Client: My target is a pyridoxamine 5'-phosphate oxidase N-terminal domain-containing protein from Ilumatobacter: MKLPEAYFDLLDAPVNGLLATVMSSGAPQVSPVWFLRDGDEILVSSVGGRLRERHVSANPSVAFTVVDPRNLMRYIEIRGTMTVTADPTASTRDAVCRKHGFEDGTAFDKPGTPRITLRLTPTFVVEH

The starting nanobody, numbered sequentially along its chain, is: EVQLVESGGGLVQAGGSLRLSCVASGITDGLIEMAWYRQPPGNERDWVATIVKDLTRYADSVKGRFTVSRDNAKNTLYLQMNSLEPEDTATYYCWDQDRLIWGQGTLVTVSS

The two are predicted to dock like this:
């Protein structure tokens, strides 16, 4: 599914997204994340072996919202399926860090921190 | 209830300095990703500076003159503004990027 070009200004800006996942209990969980738009998909870098990876692996159904900090009534909600892939060079972390103006992504991790890429493929979009 | 309250604004002559504070209440897990924005009279709210952990980033118009910092023990964000110019006149807002919360703002007026 294509993402609306009218929201690329927001999706490409150095702002946080809110990622909702489903816990093993079936309850929702939402947390702020840095993200990167890759065409019509959303990438999130996550530390491997942690709760977010386990939740997404068990239930790939997610929702993702980005709010315009200049106008809190303007936001986009993206629902879809999230997949997990290895990121041994931490390339997604580094690209997301550069989006936010930080050239050295290693400043955010201890040495040897494993990184994975979470990829959201949209199935439904709500524009506000 | 989480609230952000800015203070330290006022009238200052060009070339002067001010230190703005933003105190967060109702927070138990610290301030992680915070920013300052400013809204000049009759204009949109513009990004000024961001701090995440100990890393900082600044708008080009304030780089070298403004410094953002924080004290997590006090849940307080600071903006040190030096070499102020009339173009820095604005209402300054504190923004919590994780919680999506704005403060109410503090007015800074820089006279020539």
């Amino acid at each position: 599914m294509k993402l609306p070009e009218a929201y690329f200004d927001l999706l490409d800006a150095p702002v946080n997204g809110l990622l909702a996942t489903v816990m093993s209990s079936g309850a929702p969980q939402v947390s702020p994340v840095w993200f990167l738009r890759d065409g019509d998909e959303i990438l999130v870098s996550s530390v491997g072996g942690r709760l977010r990876e386990r939740h997404v692996s068990a239930n790939p159904s997610v929702a993702f919202t980005v709010v315009d900090p200049r106008n809190l009534m303007r936001y986009i909600e993206i629902r879809g399926t999230m997949t997990v892939t290895a990121d041994p060079t931490a390339s997604t972390r580094d690209a997301v860090c550069r989006k936010h103006g930080f050239e050295d992504g290693t400043a955010f991790d201890k040495p040897g921190t494993p990184r994975i890429t979470l990829r959201l493929t949209p199935t439904f979009v709500v524009e506000h | 209830e989480v609230q952000l309250v800015e203070s330290g604004g006022g009238l200052v002559q060009a070339g002067g300095s001010l230190r703005l504070s933003c105190v967060a209440s109702g927070i138990t897990d610290g301030l992680i990703e915070m920013a300052w924005y400013r809204q000049p009279p009759g204009n949109e709210r513009d990004w000024v500076a961001t701090i995440v952990k100990d890393l900082t980033r600044y708008a080009d118009s304030v780089k070298g003159r403004f410094t953002v910092s924080r004290d997590n023990a006090k849940n307080t964000l600071y903006l040190q503004m030096n070499s102020l110019e009339p173009e820095d006149t604005a209402t300054y807002y504190c923004w919590d990027q994780d919680r999506l919360i704005w403060g109410q703002g503090t007015l800074v007026t820089v006279s020539s």

What is the site like?

Consultant: It is mostly target loops, including Pro14 to Asn16, Trp34, Pro69, Arg70 and Gly101 to Glu103. Helices contribute Lys99, His100, Ala107 and Phe108, and a strand supplies Val67. Every structure and change in binding here is computed, not measured. The starting nanobody, our reference, has no reliable placement, so its contacts are unknown.

Client: Does Q97W, in CDR3, tend to improve or spoil binding?

Consultant: It is predicted to spoil it. The mutant has no dependable placement either, so contacts cannot say why.

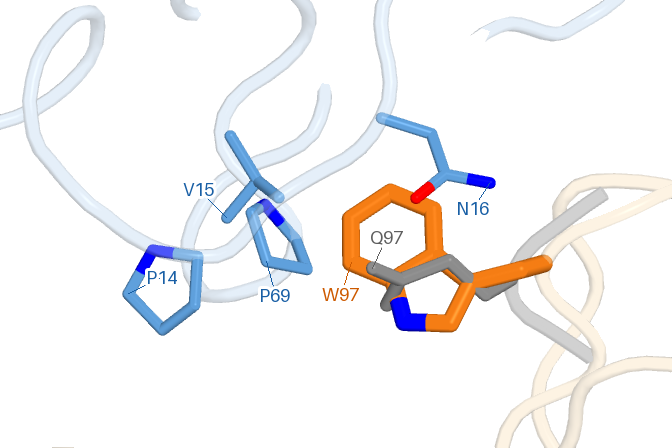
Q97W near target Pro14, Val15, Asn16 and Pro69, with the old side chain gray, the new one orange and target residues blue. In every panel, a dashed line is a polar contact in that particular model; the description keeps to bonds found in a majority of the models.

Client: What do E33Q in CDR1 and L55M in CDR2 together do to affinity?

Consultant: Nothing meaningful; predicted affinity holds steady. Removing a charge and swapping one hydrophobic residue for another leaves the binder unplaced.

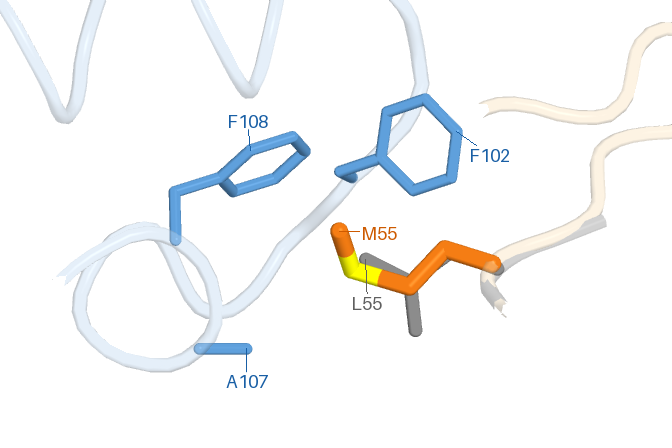
L55M with target Phe102, Ala107 and Phe108.

Client: True or false: K53H with R57N, both in CDR2, would cost some binding.

Consultant: True, predicted binding drops. Two positive charges go, but without a settled pose I cannot blame either edit.

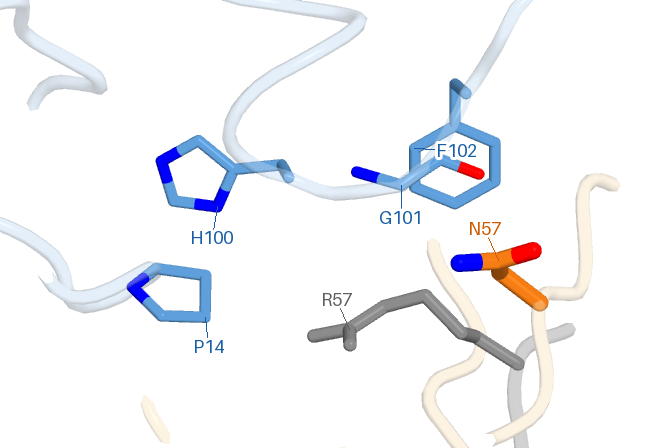
R57N with target Pro14, His100, Gly101 and Phe102.

Client: Does V52T in CDR2 help or harm?

Consultant: It is expected to harm. Threonine keeps valine's shape but adds a hydroxyl, so this position may prefer a nonpolar residue, though no reliable contacts support that.

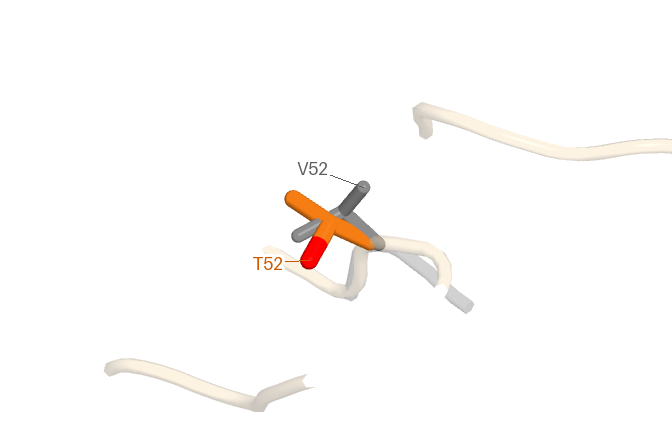
V52T, with the old binder laid onto the new pose and no target residue near enough to draw.

Client: What does K53Y do to affinity?

Consultant: It lowers it in the prediction. An aromatic ring replaces a flexible, charged chain, and the pose stays uncertain.

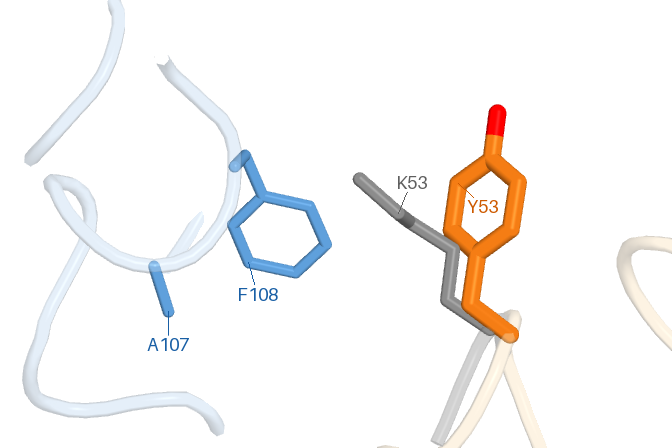
K53Y with target Ala107 and Phe108.

Client: True or false: removing that side chain with K53G would cost binding.

Consultant: True, computed binding falls, again without a clear pose. Since glycine and tyrosine both lose, bulk alone seems an unlikely explanation.

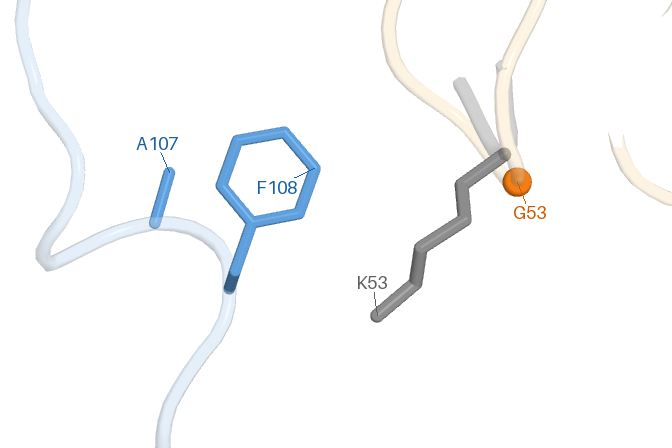
K53G with target Ala107 and Phe108.

Client: Does K53R improve or spoil binding?

Consultant: It seems to do neither in the prediction. Arginine preserves lysine's length and positive charge, which may matter here, but I cannot name a target partner.

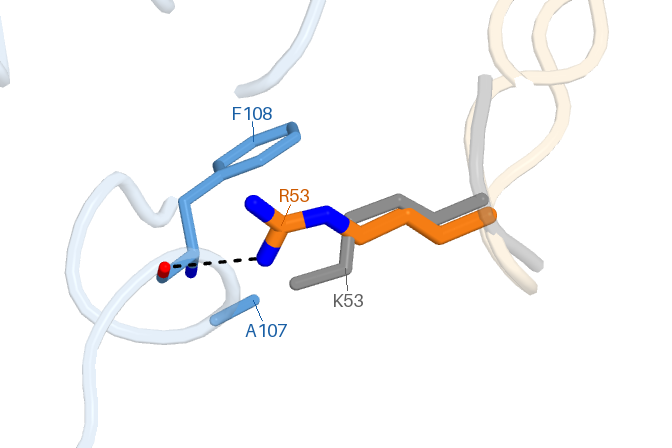
K53R with target Ala107 and Phe108.

Client: What do K53M and Q97R together do to affinity?

Consultant: They lower the predicted affinity, and the binder remains unplaced. That fits a preference for positive charge at binder position 53, although Q97R could equally be responsible.

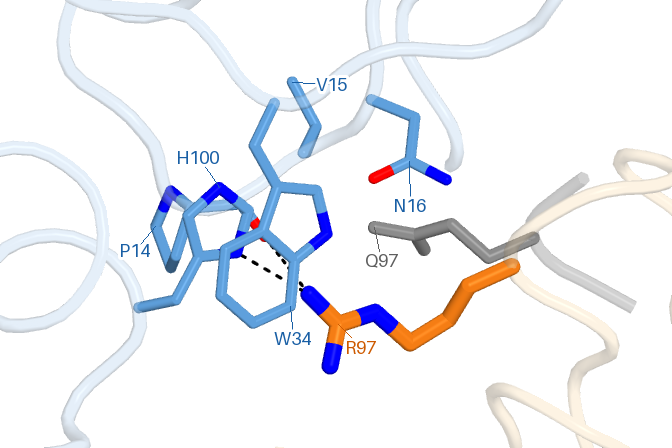
Q97R with target Pro14, Val15, Asn16, Trp34 and His100.

Client: True or false: L55R would cost binding.

Consultant: True, it is modelled as weaker. Charge may be unwelcome in place of leucine, though there is no trustworthy pose to check.

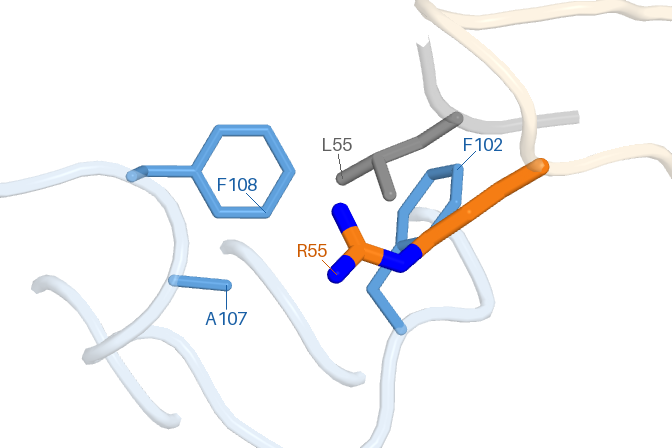
L55R with target Phe102, Ala107 and Phe108.

Client: Does L55M paired with R57G improve or spoil binding?

Consultant: It greatly improves predicted binding, and this mutant becomes the reference. A clear pose emerges, with binder Met55 nestled against target Phe102, Ala107 and Phe108, a hydrophobic patch suited to its flexible side chain. Binder Gly57 grazes target His100, Gly101 and Phe102. Because L55M made no difference alongside E33Q, I suspect that removing arginine lets CDR2 approach closely, but R57G never appears alone.

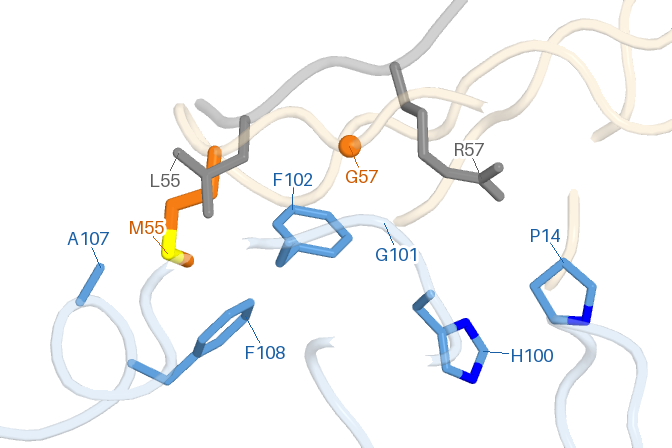
L55M and R57G with target His100, Gly101, Phe102, Ala107 and Phe108.

Client: Binder Tyr58 makes a backbone-to-backbone hydrogen bond with target Gly101. What does Y58F do to affinity?

Consultant: It raises the computed affinity, so Phe58 joins the reference. The backbone bond persists, and the contacts do not explain why losing the hydroxyl helps.

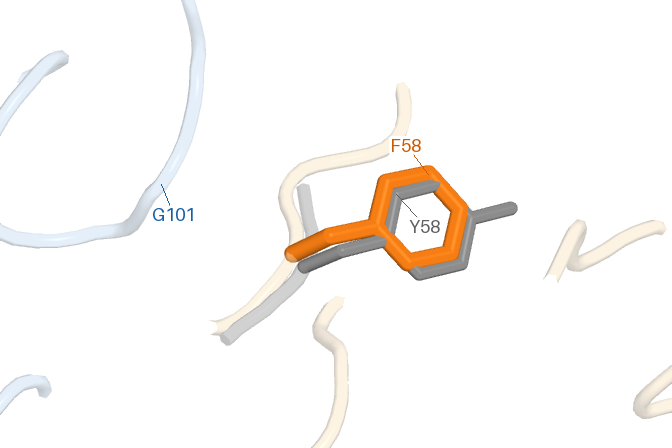
Y58F with target Gly101.

Client: Binder Gln97 now rests against target Asn16. True or false: Q97W would cost binding in this reference.

Consultant: False; it gains predicted binding and is kept. Trp97 touches target Val15 and Pro69 as well as Asn16, its broad ring probably covering nonpolar surface that glutamine misses. The same edit hurt the starting design, so its value seems to depend on the binder already being seated.

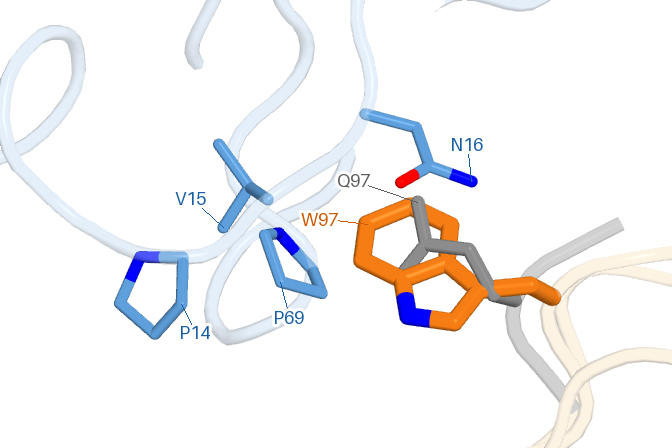
Q97W with target Pro14, Val15, Asn16 and Pro69.

Client: Binder Met55 lies on the Phe102 patch of the target, while Gly57 and Phe58 meet the target around Gly101. Do M55R, G57R and F58Y together improve or spoil binding?

Consultant: They spoil it badly in the prediction, and the pose dissolves. Arginine plausibly suits neither the hydrophobic patch nor the close approach at 57. The earlier benefit of Phe58 is also undone, so the blame cannot be divided.

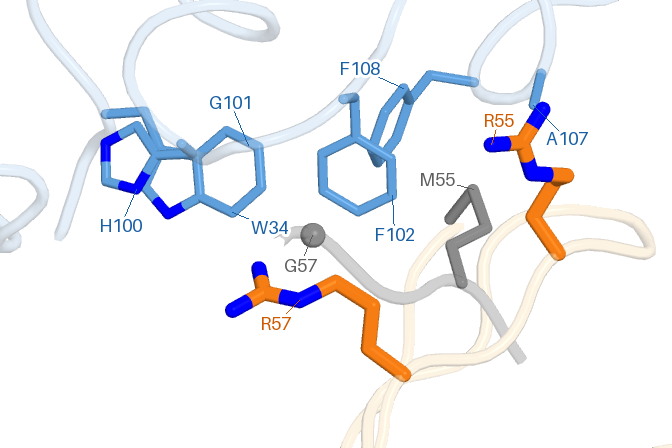
M55R and G57R with target Trp34, His100, Gly101, Phe102, Ala107 and Phe108.

Client: What do D29S, E33Q and L100M do to affinity? Binder Asp29 has no steady contact, Glu33 hydrogen-bonds to target Asn16 and Trp34 and leans on that tryptophan, and binder Leu100 just brushes target Leu72.

Consultant: They raise predicted affinity, and all three enter the reference. Ser29 still lacks a steady partner. Gln33 keeps the Asn16 bond and lies against Trp34, but no longer bonds to it. Binder Met100 settles on target Val67.

Elsewhere, binder Trp47 meets target Gly101, while binder Thr50 gains contact with target Trp34 and a hydrogen bond to the target's His100 backbone. The interface may be seating more snugly, but no single edit can take the credit.

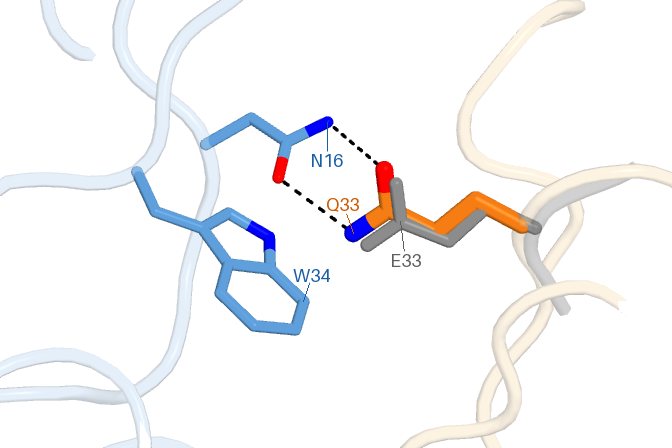
E33Q with target Asn16 and Trp34.

Client: Binder Trp97 covers target Val15, Asn16 and Pro69. True or false: W97Q would cost binding.

Consultant: True, predicted binding declines. Glutamine reaches only Asn16, and binder Thr50 loses both its Trp34 contact and its bond to target His100. The large ring therefore seems to steady the interface beyond its own neighbors.

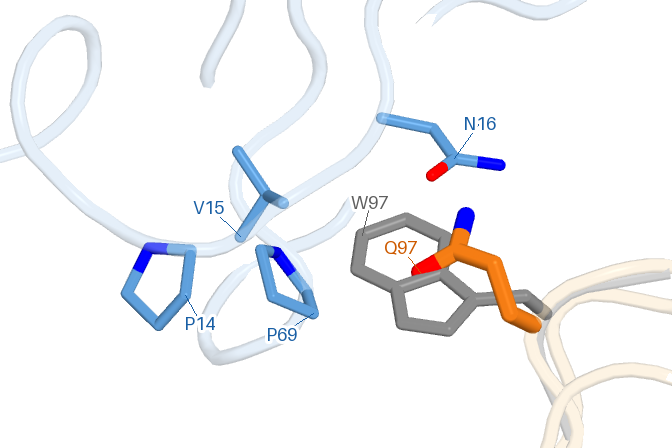
W97Q with target Pro14, Val15, Asn16 and Pro69.

Client: Binder Thr50 touches target Trp34 and Phe102 and bonds to the target's His100 backbone. Binder Val52 sits against target Trp34 and Phe108, and Gly57 skims the target near Gly101. Do T50I, V52E and G57D improve or spoil binding?

Consultant: They are expected to spoil it severely, with no reliable pose left. Isoleucine lacks threonine's hydroxyl, glutamate brings charge to an aromatic surface, and aspartate may crowd the target loop. Any could contribute, though the earlier V52T loss also argues against polarity at 52.

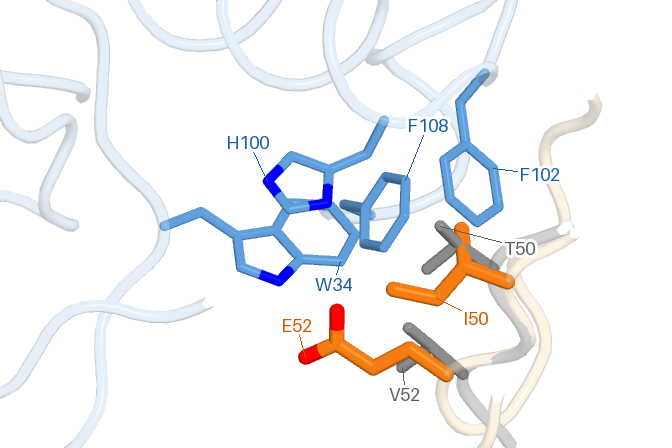
V52E and T50I, laid onto the reference's pose, with target Trp34, His100, Phe102 and Phe108.

Client: Binder Trp95 rests on target Pro69. What does W95F do to affinity?

Consultant: Nothing meaningful; modelled affinity holds steady, and the reference keeps tryptophan. Phe95 still rests on Pro69, suggesting that a smaller aromatic ring suffices. Target Arg70 picks up a backbone hydrogen bond involving binder Arg45 and a contact with binder Trp102, without any net benefit.

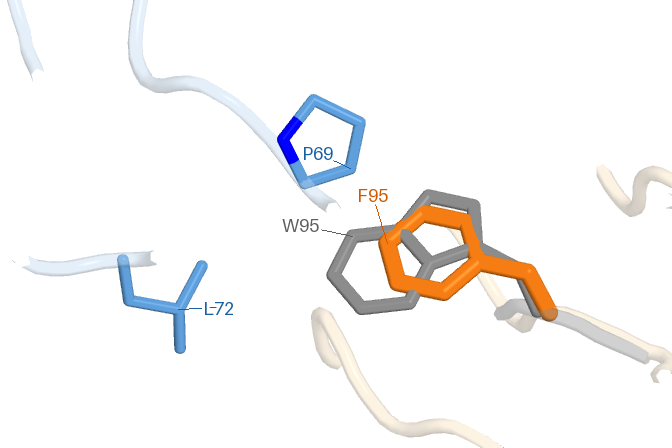
W95F with target Pro69 and Leu72.

Client: Binder Gly57 lightly meets target His100 to Phe102, and Trp97 spans target Val15, Asn16 and Pro69. True or false: G57Y with W97K would cost binding.

Consultant: True, the predicted loss is large, and the binder can no longer be placed. Tyrosine may not fit where glycine does, and lysine trades a broad ring for a narrow, charged chain. Their separate effects are unknown.

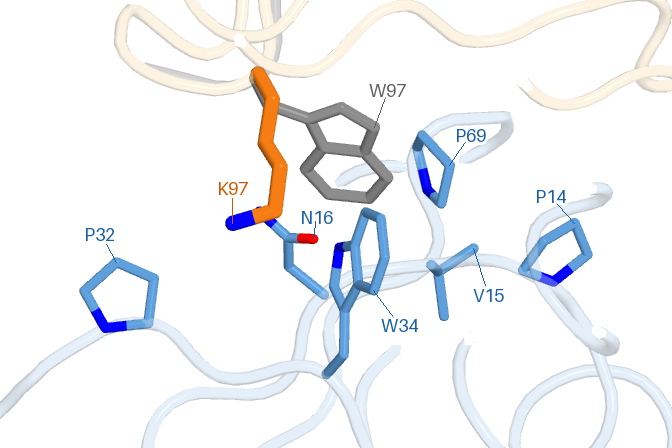
W97K, laid onto the reference's pose, with target Val15, Asn16, Trp34 and Pro69.

Client: Which design comes out best overall?

Consultant: The one carrying D29S, E33Q, L55M, R57G, Y58F, Q97W and L100M. It is predicted to bind far better than the start, with a well-defined interface: EVQLVESGGGLVQAGGSLRLSCVASGITSGLIQMAWYRQPPGNERDWVATIVKDMTGFADSVKGRFTVSRDNAKNTLYLQMNSLEPEDTATYYCWDWDRMIWGQGTLVTVSS

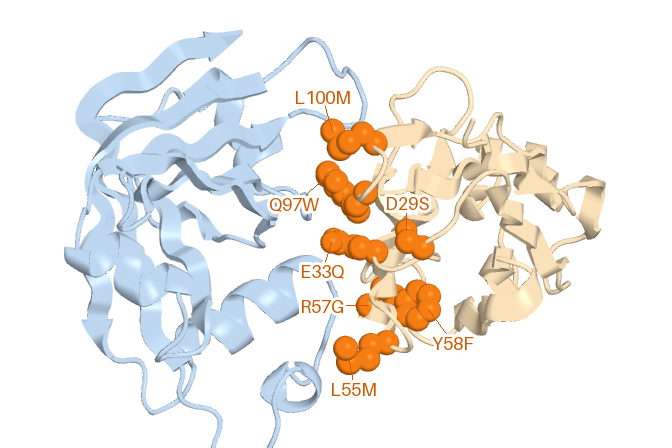
The whole final complex, with the target pale blue, the binder pale orange and side chains that differ from the start as orange spheres.

Client: What does this target want from a binder?

Consultant: The predictions favor nonpolar cover for two areas. In CDR2, Val52 and Met55 cover the patch formed by target Trp34, Phe102, Ala107 and Phe108. Glycine at binder position 57 probably leaves room for the approach, and phenylalanine is preferred to tyrosine at 58. In CDR3, a broad tryptophan at 97 spans target Val15, Asn16 and Pro69 once the binder is seated. Either tryptophan or phenylalanine serves at 95, and Met100 lies on target Val67.

Hydrogen bonds complete the fit, linking binder Gln33 to target Asn16, Thr50 to the target's His100 backbone, and Phe58 to target Gly101. The framework contributes too, though no edit tests it: binder Glu44 and Lys63 form salt bridges with target Arg70 and Glu103 respectively, binder Trp47 touches target Pro14, His100 and Gly101, and binder Trp102 meets target Pro69.

The predictions argue against polar or charged residues at binder position 52, charge at 55, and giving up the ring at 97. Side chains at 57 also look risky, though that evidence comes only from combined edits. Lysine or arginine is the safer choice at 53, on evidence from designs with uncertain poses.